The target is a DUF2971 domain-containing protein from the Klebsiella/Raoultella group.

Target sequence (possibly a single domain): MTATTDHECFTQPDTENISLWKYMDFTKFMALITYQKLYACRSDLFDDPYEGTYPRKIMKYIQELKEEEVEDNAKFARAIYDFNKKLRKATYISCWHANDFESAAMWDLYSKNDASVAIETTYSDLKNILPSEAMLGLVNYIDYDKEIFPMGNVFYAFTHKRKSFEHEREVRFLIQNLPIDKKITKWILIVL

Starting minibinder sequence: MTPEERLLASFIRKANLFEYMLDTGKYSIEEMEQVLRELKAELKQMPIPASGSIESVNRILGI

Co-folded model of the target and the binder:
Amino acid sequence: MTATTDHECFTQPDTENISLWKYMDFTKFMALITYQKLYACRSDLFDDPYEGTYPRKIMKYIQELKEEEVEDNAKFARAIYDFNKKLRKATYISCWHANDFESAAMWDLYSKNDASVAIETTYSDLKNILPSEAMLGLVNYIDYDKEIFPMGNVFYAFTHKRKSFEHEREVRFLIQNLPIDKKITKWILIVL
Amino acid sequence: MTPEERLLASFIRKANLFEYMLDTGKYSIEEMEQVLRELKAELKQMPIPASGSIESVNRILGI
Repeated sequence: MTATTDHECFTQPDTENISLWKYMDFTKFMALITYQKLYACRSDLFDDPYEGTYPRKIMKYIQELKEEEVEDNAKFARAIYDFNKKLRKATYISCWHANDFESAAMWDLYSKNDASVAIETTYSDLKNILPSEAMLGLVNYIDYDKEIFPMGNVFYAFTHKRKSFEHEREVRFLIQNLPIDKKITKWILIVL
Repeated sequence: MTPEERLLASFIRKANLFEYMLDTGKYSIEEMEQVLRELKAELKQMPIPASGSIESVNRILGI
């Protein structure tokens, strides 16, 4: 079983043999090697307030239509925006970094956040070990002040980041995980 | 009500139901998946450029 990669919202690399790095604290590393389970974080819990949100021009479209054009388009755009916010509680993300070798800059960044381990794999290996519920692709870096993405597919907001972060060269997979046992969780464990 | 008004009301109601399902956990996974499928299907019917490419949305927004 392999991750889903044939989706319009999930950009694929030119070659799948690129190296991917993930930085994690020792506790998460031990869960990986002991239980063969990889953590993914609920998308509304990321520190970046722009994760899973829309570019400025889309946000202005929603706001400005309210004042001059009270038409259905503004109401629909707001309903989609509000639904996307709710969906963040059911969307889980694992973040990796494309690099030919361990990055000193990335290591410096993550060591300040209690990371003590860096693990390395390839895009092809990650794709092949993940279940089909995981949707895998490159993050698209755009200028949120000048560019937009469509609102009509729920995944676009989760596969784009501001251009100022393009040095991260992020690869991520997403899982929509609906709670079975009552409570939504901060993390899910993905059985490999 | 117009068809557009019915669609909007249906989408809002189901989005609120979906959030309630997530927050309470009172529903089966099958029930939650069905509501999510219906929400995604209704999203594709929206009269705004909710689907397609970035180019389509840019044209509507005058970019």

Every structure and every change in binding described here is predicted, not measured.

Round 1 mutates the binder from D to N at position 23, K to E at 40 and A to G at 50. If these mutations go ahead, the parent sequence, meaning the best design so far, is predicted to be much the better binder. In the parent, D23 forms a salt bridge with target K89, K40 hydrogen-bonds to target Q176, and A50 grazes target G152. The variant cannot be placed reliably, so any cost of removing one charge and reversing another is only an inference.

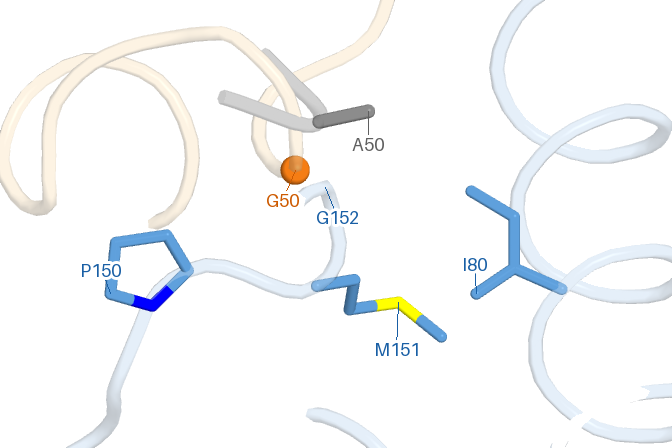
A to G at position 50 is shown near target I80, P150, M151 and G152, with the old side chain gray, the new orange and target residues blue. Throughout, dashed lines are the polar contacts of just the one model drawn; only those that persist from model to model count as bonds in the text.

Round 2 tries L to F at position 8 and L to Y at 39. With both, the binder's engagement is expected to be severely impaired. L8, on the first helix, rests against target K75 and F76, while L39, on the second, meets target F83. No dependable pose emerges, but aromatic rings may be too bulky for one or both sites.

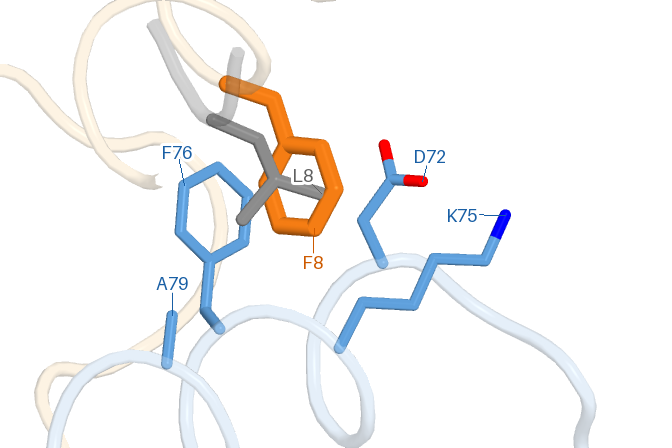
L to F at position 8 is overlaid on the earlier pose beside target D72, K75, F76 and A79.

Round 3 pairs E to N at position 4 with M to F at 46. Of parent and variant, the better predicted binder is the variant. N4 keeps the contact E4 makes with target F76 and adds a hydrogen bond to target D72, where a neutral amide plausibly suits better than another acid. In the binder's loop, M46 lies against target F76, whereas F46 reaches I80 too, probably covering this hydrophobic patch more fully. Binder G25 also gains a backbone hydrogen bond with target D181, although L36 leaves target F83. Neither mutation is tested alone, and both pass into the new parent sequence.

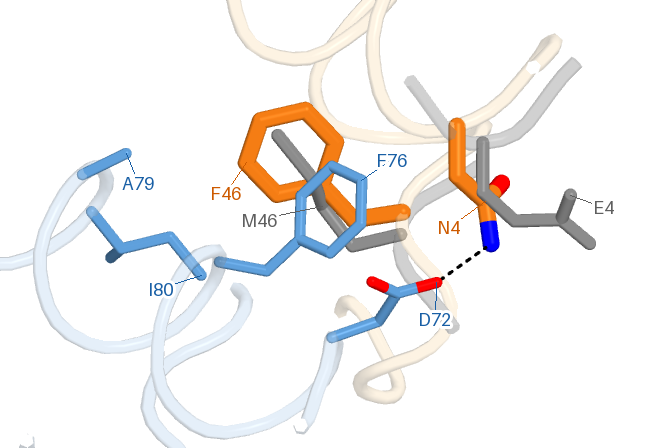
M to F at position 46 and E to N at 4 appear with target D72, F76, A79 and I80.

Round 4 introduces E to D at position 19, S to A at 53 and S to H at 56. Together they greatly increase predicted affinity. Both serines sit on the third helix without a steady target contact. In the shifted pose, A53 meets target F83, while H56 nestles among target L87, N153, V154, F155 and Q176, hydrogen-bonding to Q176 and the V154 backbone. Histidine offers a flat ring and polar nitrogens, which seems to suit this mixed surface. The shorter D19 keeps the salt bridge to target K89 and still touches K86, but loses that salt bridge. H56 is a tempting explanation, though its effect is not isolated. All three mutations join the parent sequence.

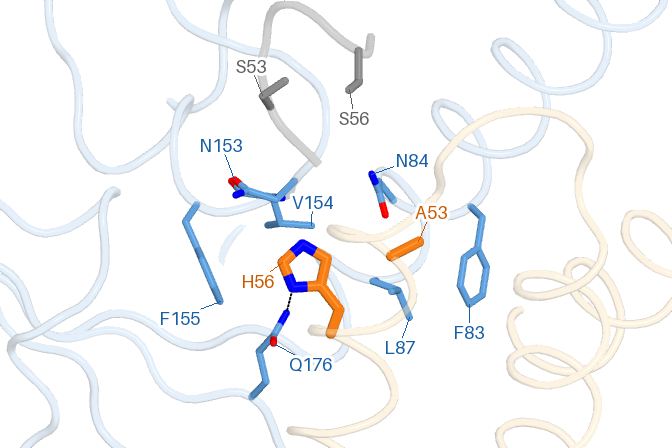
S to H at position 56 and S to A at 53 appear in the new pose with target F83, L87, N153, V154, F155 and Q176.

Round 5 combines I to A at position 29, F to L at 46 and G to P at 52. Note that this set sharply weakens predicted affinity. In the parent, I29 contacts target L178, F46 covers target F76 and I80, and G52 brushes target G152 and N153. Smaller side chains may give up packing, and proline restricts the backbone, but there is no trustworthy pose to check this against.

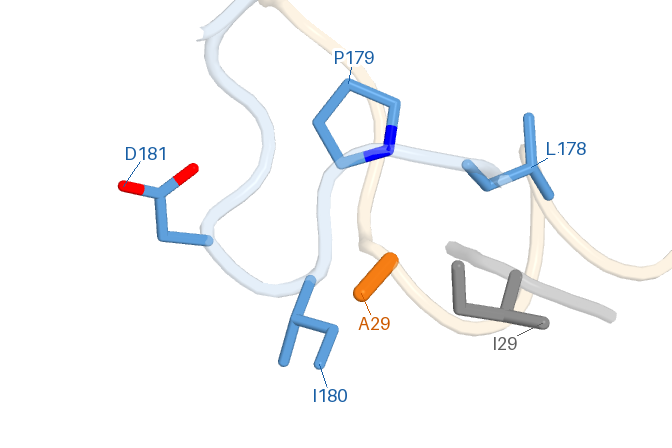
I to A at position 29 is shown near target L178, P179, I180 and D181.

Round 6 makes N to D at position 16, F to M at 46 and G to D at 52. Computed affinity afterwards stands far below the parent's. D16 turns a faint contact with target K86 into a salt bridge, and M46 still reaches target F76 and I80. However, D52 finds no steady partner, the pose shifts, and binder I48 loses target N73 and F76. A new salt bridge does not guarantee a better design.

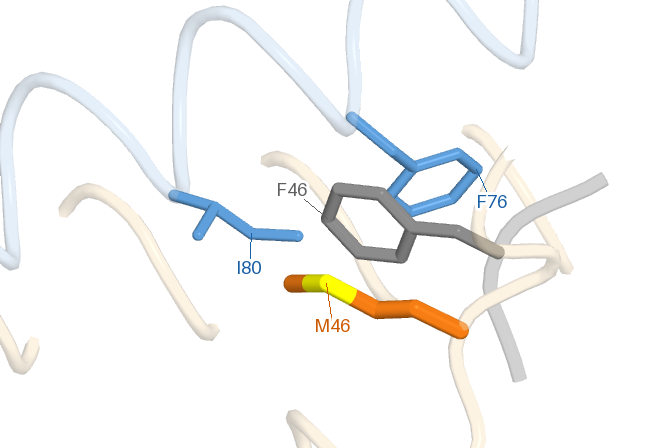
F to M at position 46 appears in the new pose with target F76 and I80.

Round 7 brings N to W at position 4 and F to Q at 46. If both are made, the parent is expected to remain the better binder by far. Tryptophan cannot reproduce the small amide that bonds to target D72, and glutamine puts a polar group where F46 covers target F76 and I80. Either could matter, as the variant's placement is uncertain.

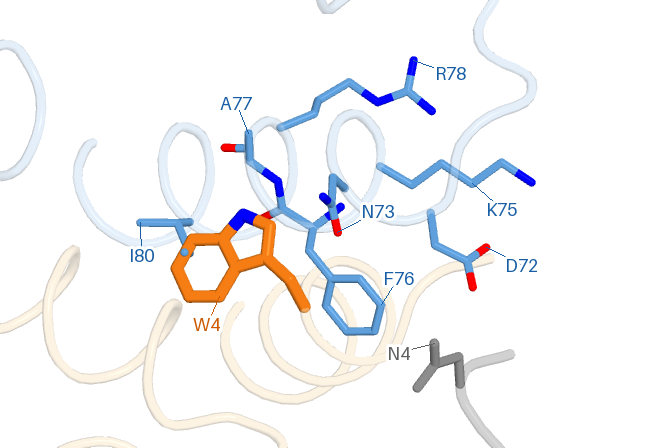
N to W at position 4 is overlaid on the earlier pose near target D72, N73, K75 and F76.

In round 8 the binder takes on K to E at position 26 and L to M at 43, and its modelled engagement is badly impaired. Loop position 26 has no steady contact either way. M43 keeps leucine's contact with target F83 and adds I80 and V154, but the pose moves: binder I48 and A50 lose target I80, and A53 loses target F83. The longer side chain may gain contacts at its neighbours' expense.

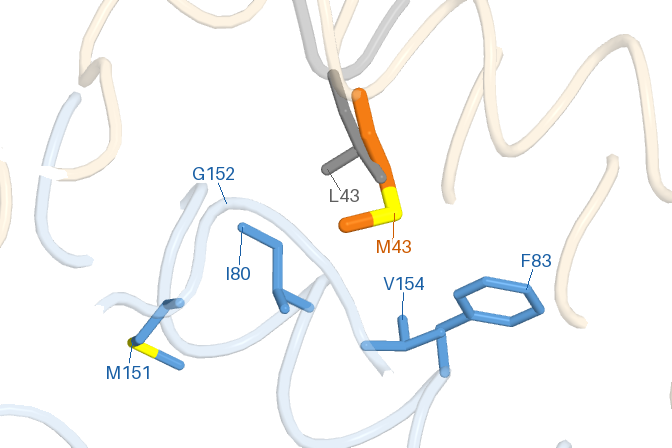
L to M at position 43 appears in the new pose with target I80, F83, M151, G152 and V154.

Round 9 tests D to E at position 23 and I to R at 29. Between parent and variant, neither is clearly the better predicted binder. E23 preserves the salt bridge with target K89 and also packs against it. R29 retains the contact with target L178, presumably through its hydrocarbon stem, and hydrogen-bonds to target N177. The old roles appear conserved, and the parent sequence stays.

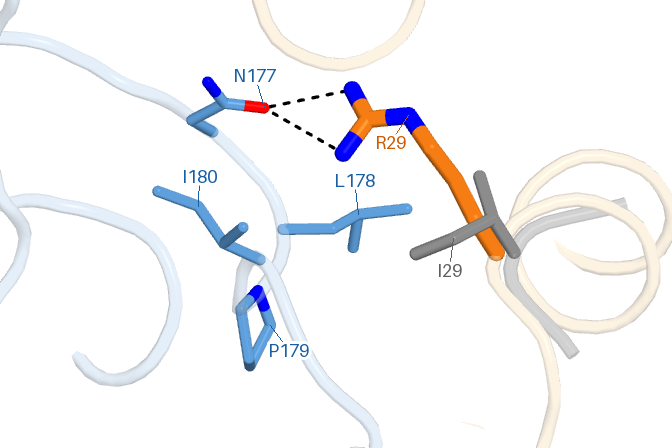
I to R at position 29 is shown with target N177, L178, P179 and I180.

Round 10 introduces I to E at position 12, N to D at 16 and F to L at 18, leaving predicted affinity about unchanged. Position 12 only skims target A79 before and after. D16 gains a salt bridge with target K86, while L18 trades the ring's packing on target L87 and L178 for glancing contact with F83 and L87. Binder L36 picks up target L178. Gains and losses may cancel, and nothing is carried forward.

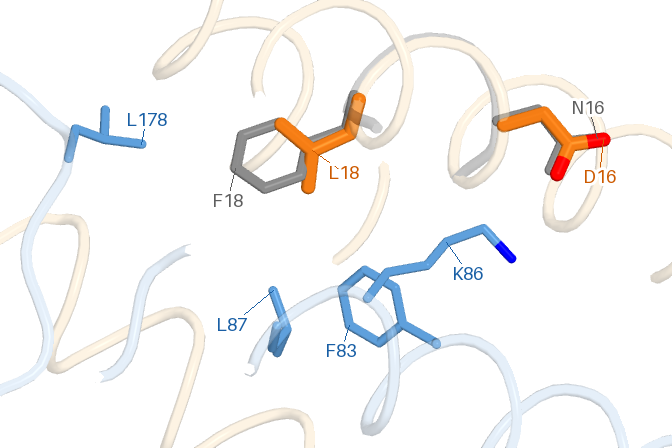
F to L at position 18 and N to D at 16 appear with target F83, K86, L87 and L178.

Round 11 couples L to F at position 8 with G to R at 52. This pair greatly weakens computed affinity. L8 normally meets target K75 and F76, and G52 lies close to target G152 and N153, where arginine may lack room. Without a reliable pose, crowding remains a guess, although F8 also features in the poor result of round 2.

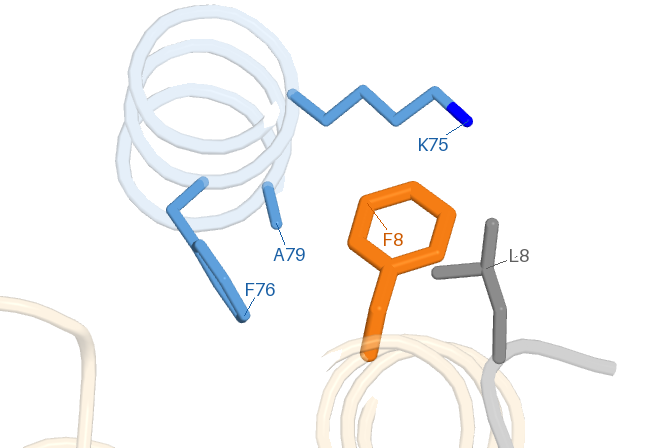
L to F at position 8 is shown beside target K75, F76 and A79.

Round 12 makes A to D at position 15, F to Y at 18 and F to M at 46. Predicted affinity ends up far below the parent's. A15 lightly touches target F83 and K86, and F18 lies on target L87 and L178, so both replacements would bring polar groups near hydrophobic surface. M46 removes the ring over target F76 and I80. No convincing pose separates these possibilities.

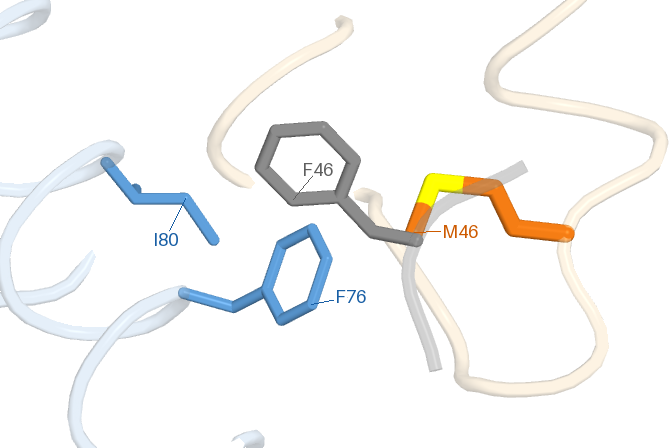
F to M at position 46 is overlaid on the earlier pose with target F76 and I80.

Round 13 tries F to Y at position 11, I to M at 48 and R to Q at 59. If these go ahead, the parent is predicted to bind much better than the variant. Y11 keeps target A79 but loses F83. M48 holds none of isoleucine's contacts with target N73, F76, A77 and I80, suggesting that shape matters as well as hydrophobicity. Q59 exchanges packing on target M135 for a faint touch of F155.

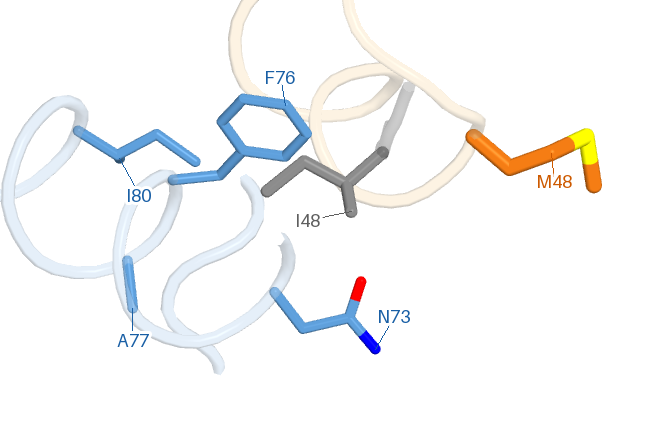
I to M at position 48 is shown with target N73, F76, A77 and I80.

Round 14 gives the binder L to S at position 8, F to Y at 11 and I to E at 48. Its engagement is expected to be strongly impaired. The small S8 retains target F76 but loses K75, and charged E48 leaves isoleucine's largely hydrophobic site. Y11 keeps both target A79 and F83 this time, so tyrosine does not necessarily break the F83 contact.

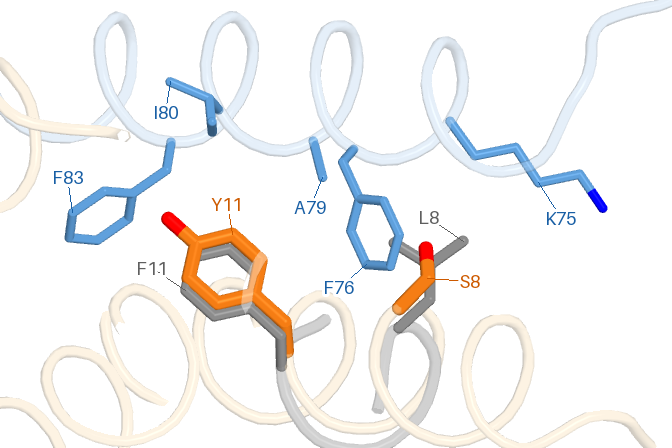
F to Y at position 11 and L to S at 8 appear with target K75, F76, A79, I80 and F83.

Round 15 pairs I to E at position 48 with E to L at 55. Of the two sequences, the parent is by far the better predicted binder. In a shifted pose, E48 abandons the patch around target F76 for target P150, hydrogen-bonding to the backbone of M151 and G152. L55 loses glutamate's hydrogen bond to target H7. The new bonds apparently do not repay the losses.

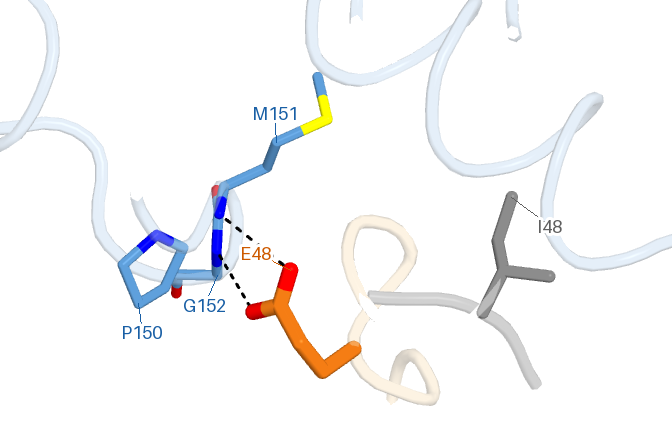
I to E at position 48 appears in the new pose with target P150, M151 and G152.

Round 16 introduces L to I at position 36 and A to Y at 50, which steeply decreases modelled affinity. L36 only grazes target L178, whereas I36 packs against target F83. Y50 gives up alanine's contact with target I80 and merely brushes P150, M151 and G152. Binder L43 also loses target F83, and H56 loses target N153. The large ring may not fit where a methyl group does.

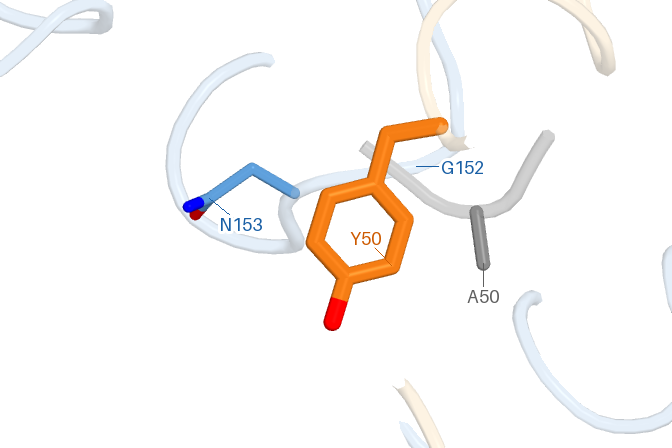
A to Y at position 50 appears in the new pose near target G152 and N153.

Round 17 combines T to R at position 24, E to Q at 55 and R to E at 59. Note that predicted affinity is much weakened. Position 24 has no steady contact in either design. Q55 loses the hydrogen bond to target H7, and E59 loses target M135. Nearby, A53 leaves target F83 and H56 loses its bond to the target V154 backbone, suggesting that the third helix sits less well.

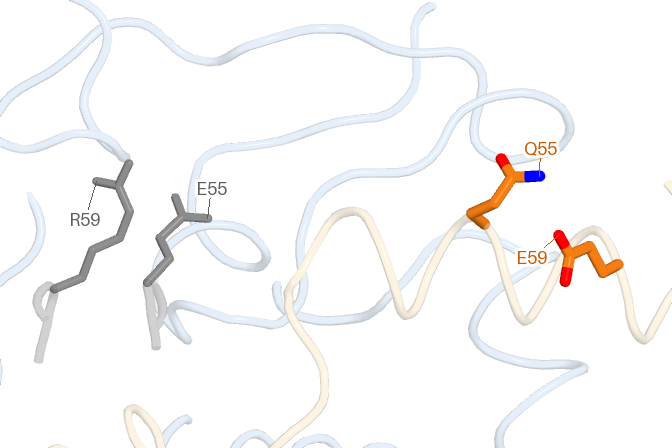
R to E at position 59 and E to Q at 55 appear in the new pose, with no target residue close enough to draw.

Round 18 makes L to I at position 7, N to S at 16 and F to L at 46. Expected affinity then stands far below the parent's. I7 loses leucine's contact with target F76, and L46 keeps target F76 but no longer reaches I80. Position 16 stays in marginal contact with target K86. Even conservative mutations seem able to thin the hydrophobic packing.

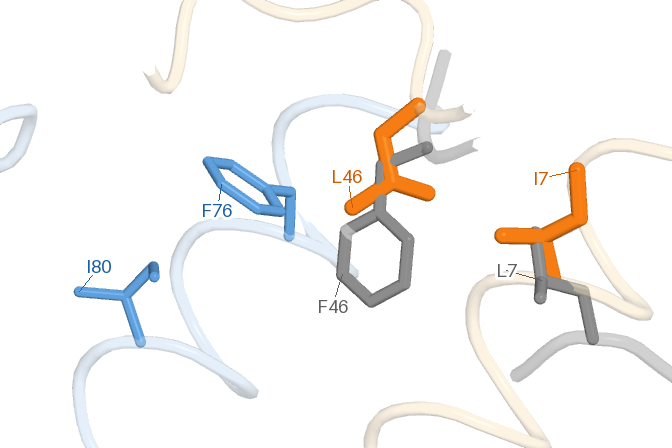
F to L at position 46 and L to I at 7 appear with target F76 and I80.

The best design overall comes from round 4. It carries N4, D19, F46, A53 and H56, has a confidently modelled interface, and is predicted to bind far better than the starting sequence.

Final sequence: MTPNERLLASFIRKANLFDYMLDTGKYSIEEMEQVLRELKAELKQFPIPASGAIEHVNRILGI

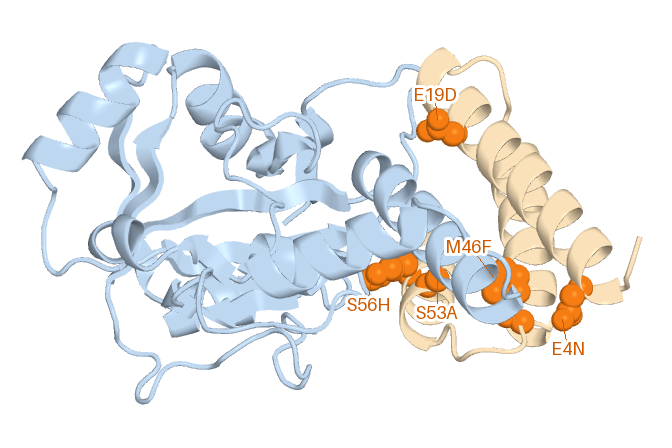
The whole final complex shows the target in pale blue and the binder in pale orange, with side chains that differ from the start as orange spheres.

Because mutations always come in groups, preferences at single positions are inferences. The predictions favor close hydrophobic coverage of the target helix bearing F76, I80 and F83. On the binder, this means leucines at 7, 8, 39 and 43, phenylalanines at 11 and 46, a branched isoleucine at 48 and small alanines at 50 and 53, supported by P47 and V57. Binder F18, I29, M32 and I60 extend the packing to target L178, with L18 and R29 tolerated in the combinations tried.

Around this core, the predictions favor histidine at binder position 56 for target V154 and Q176, a small amide at 4 for target D72, acids at 19 and 23 for target K89, and E55 and R59 for target H7 and M135. They disfavor designs that put an aromatic ring at binder position 8 or 50, replace G52, remove the ring at 46, or exchange I48 for a flexible or charged side chain.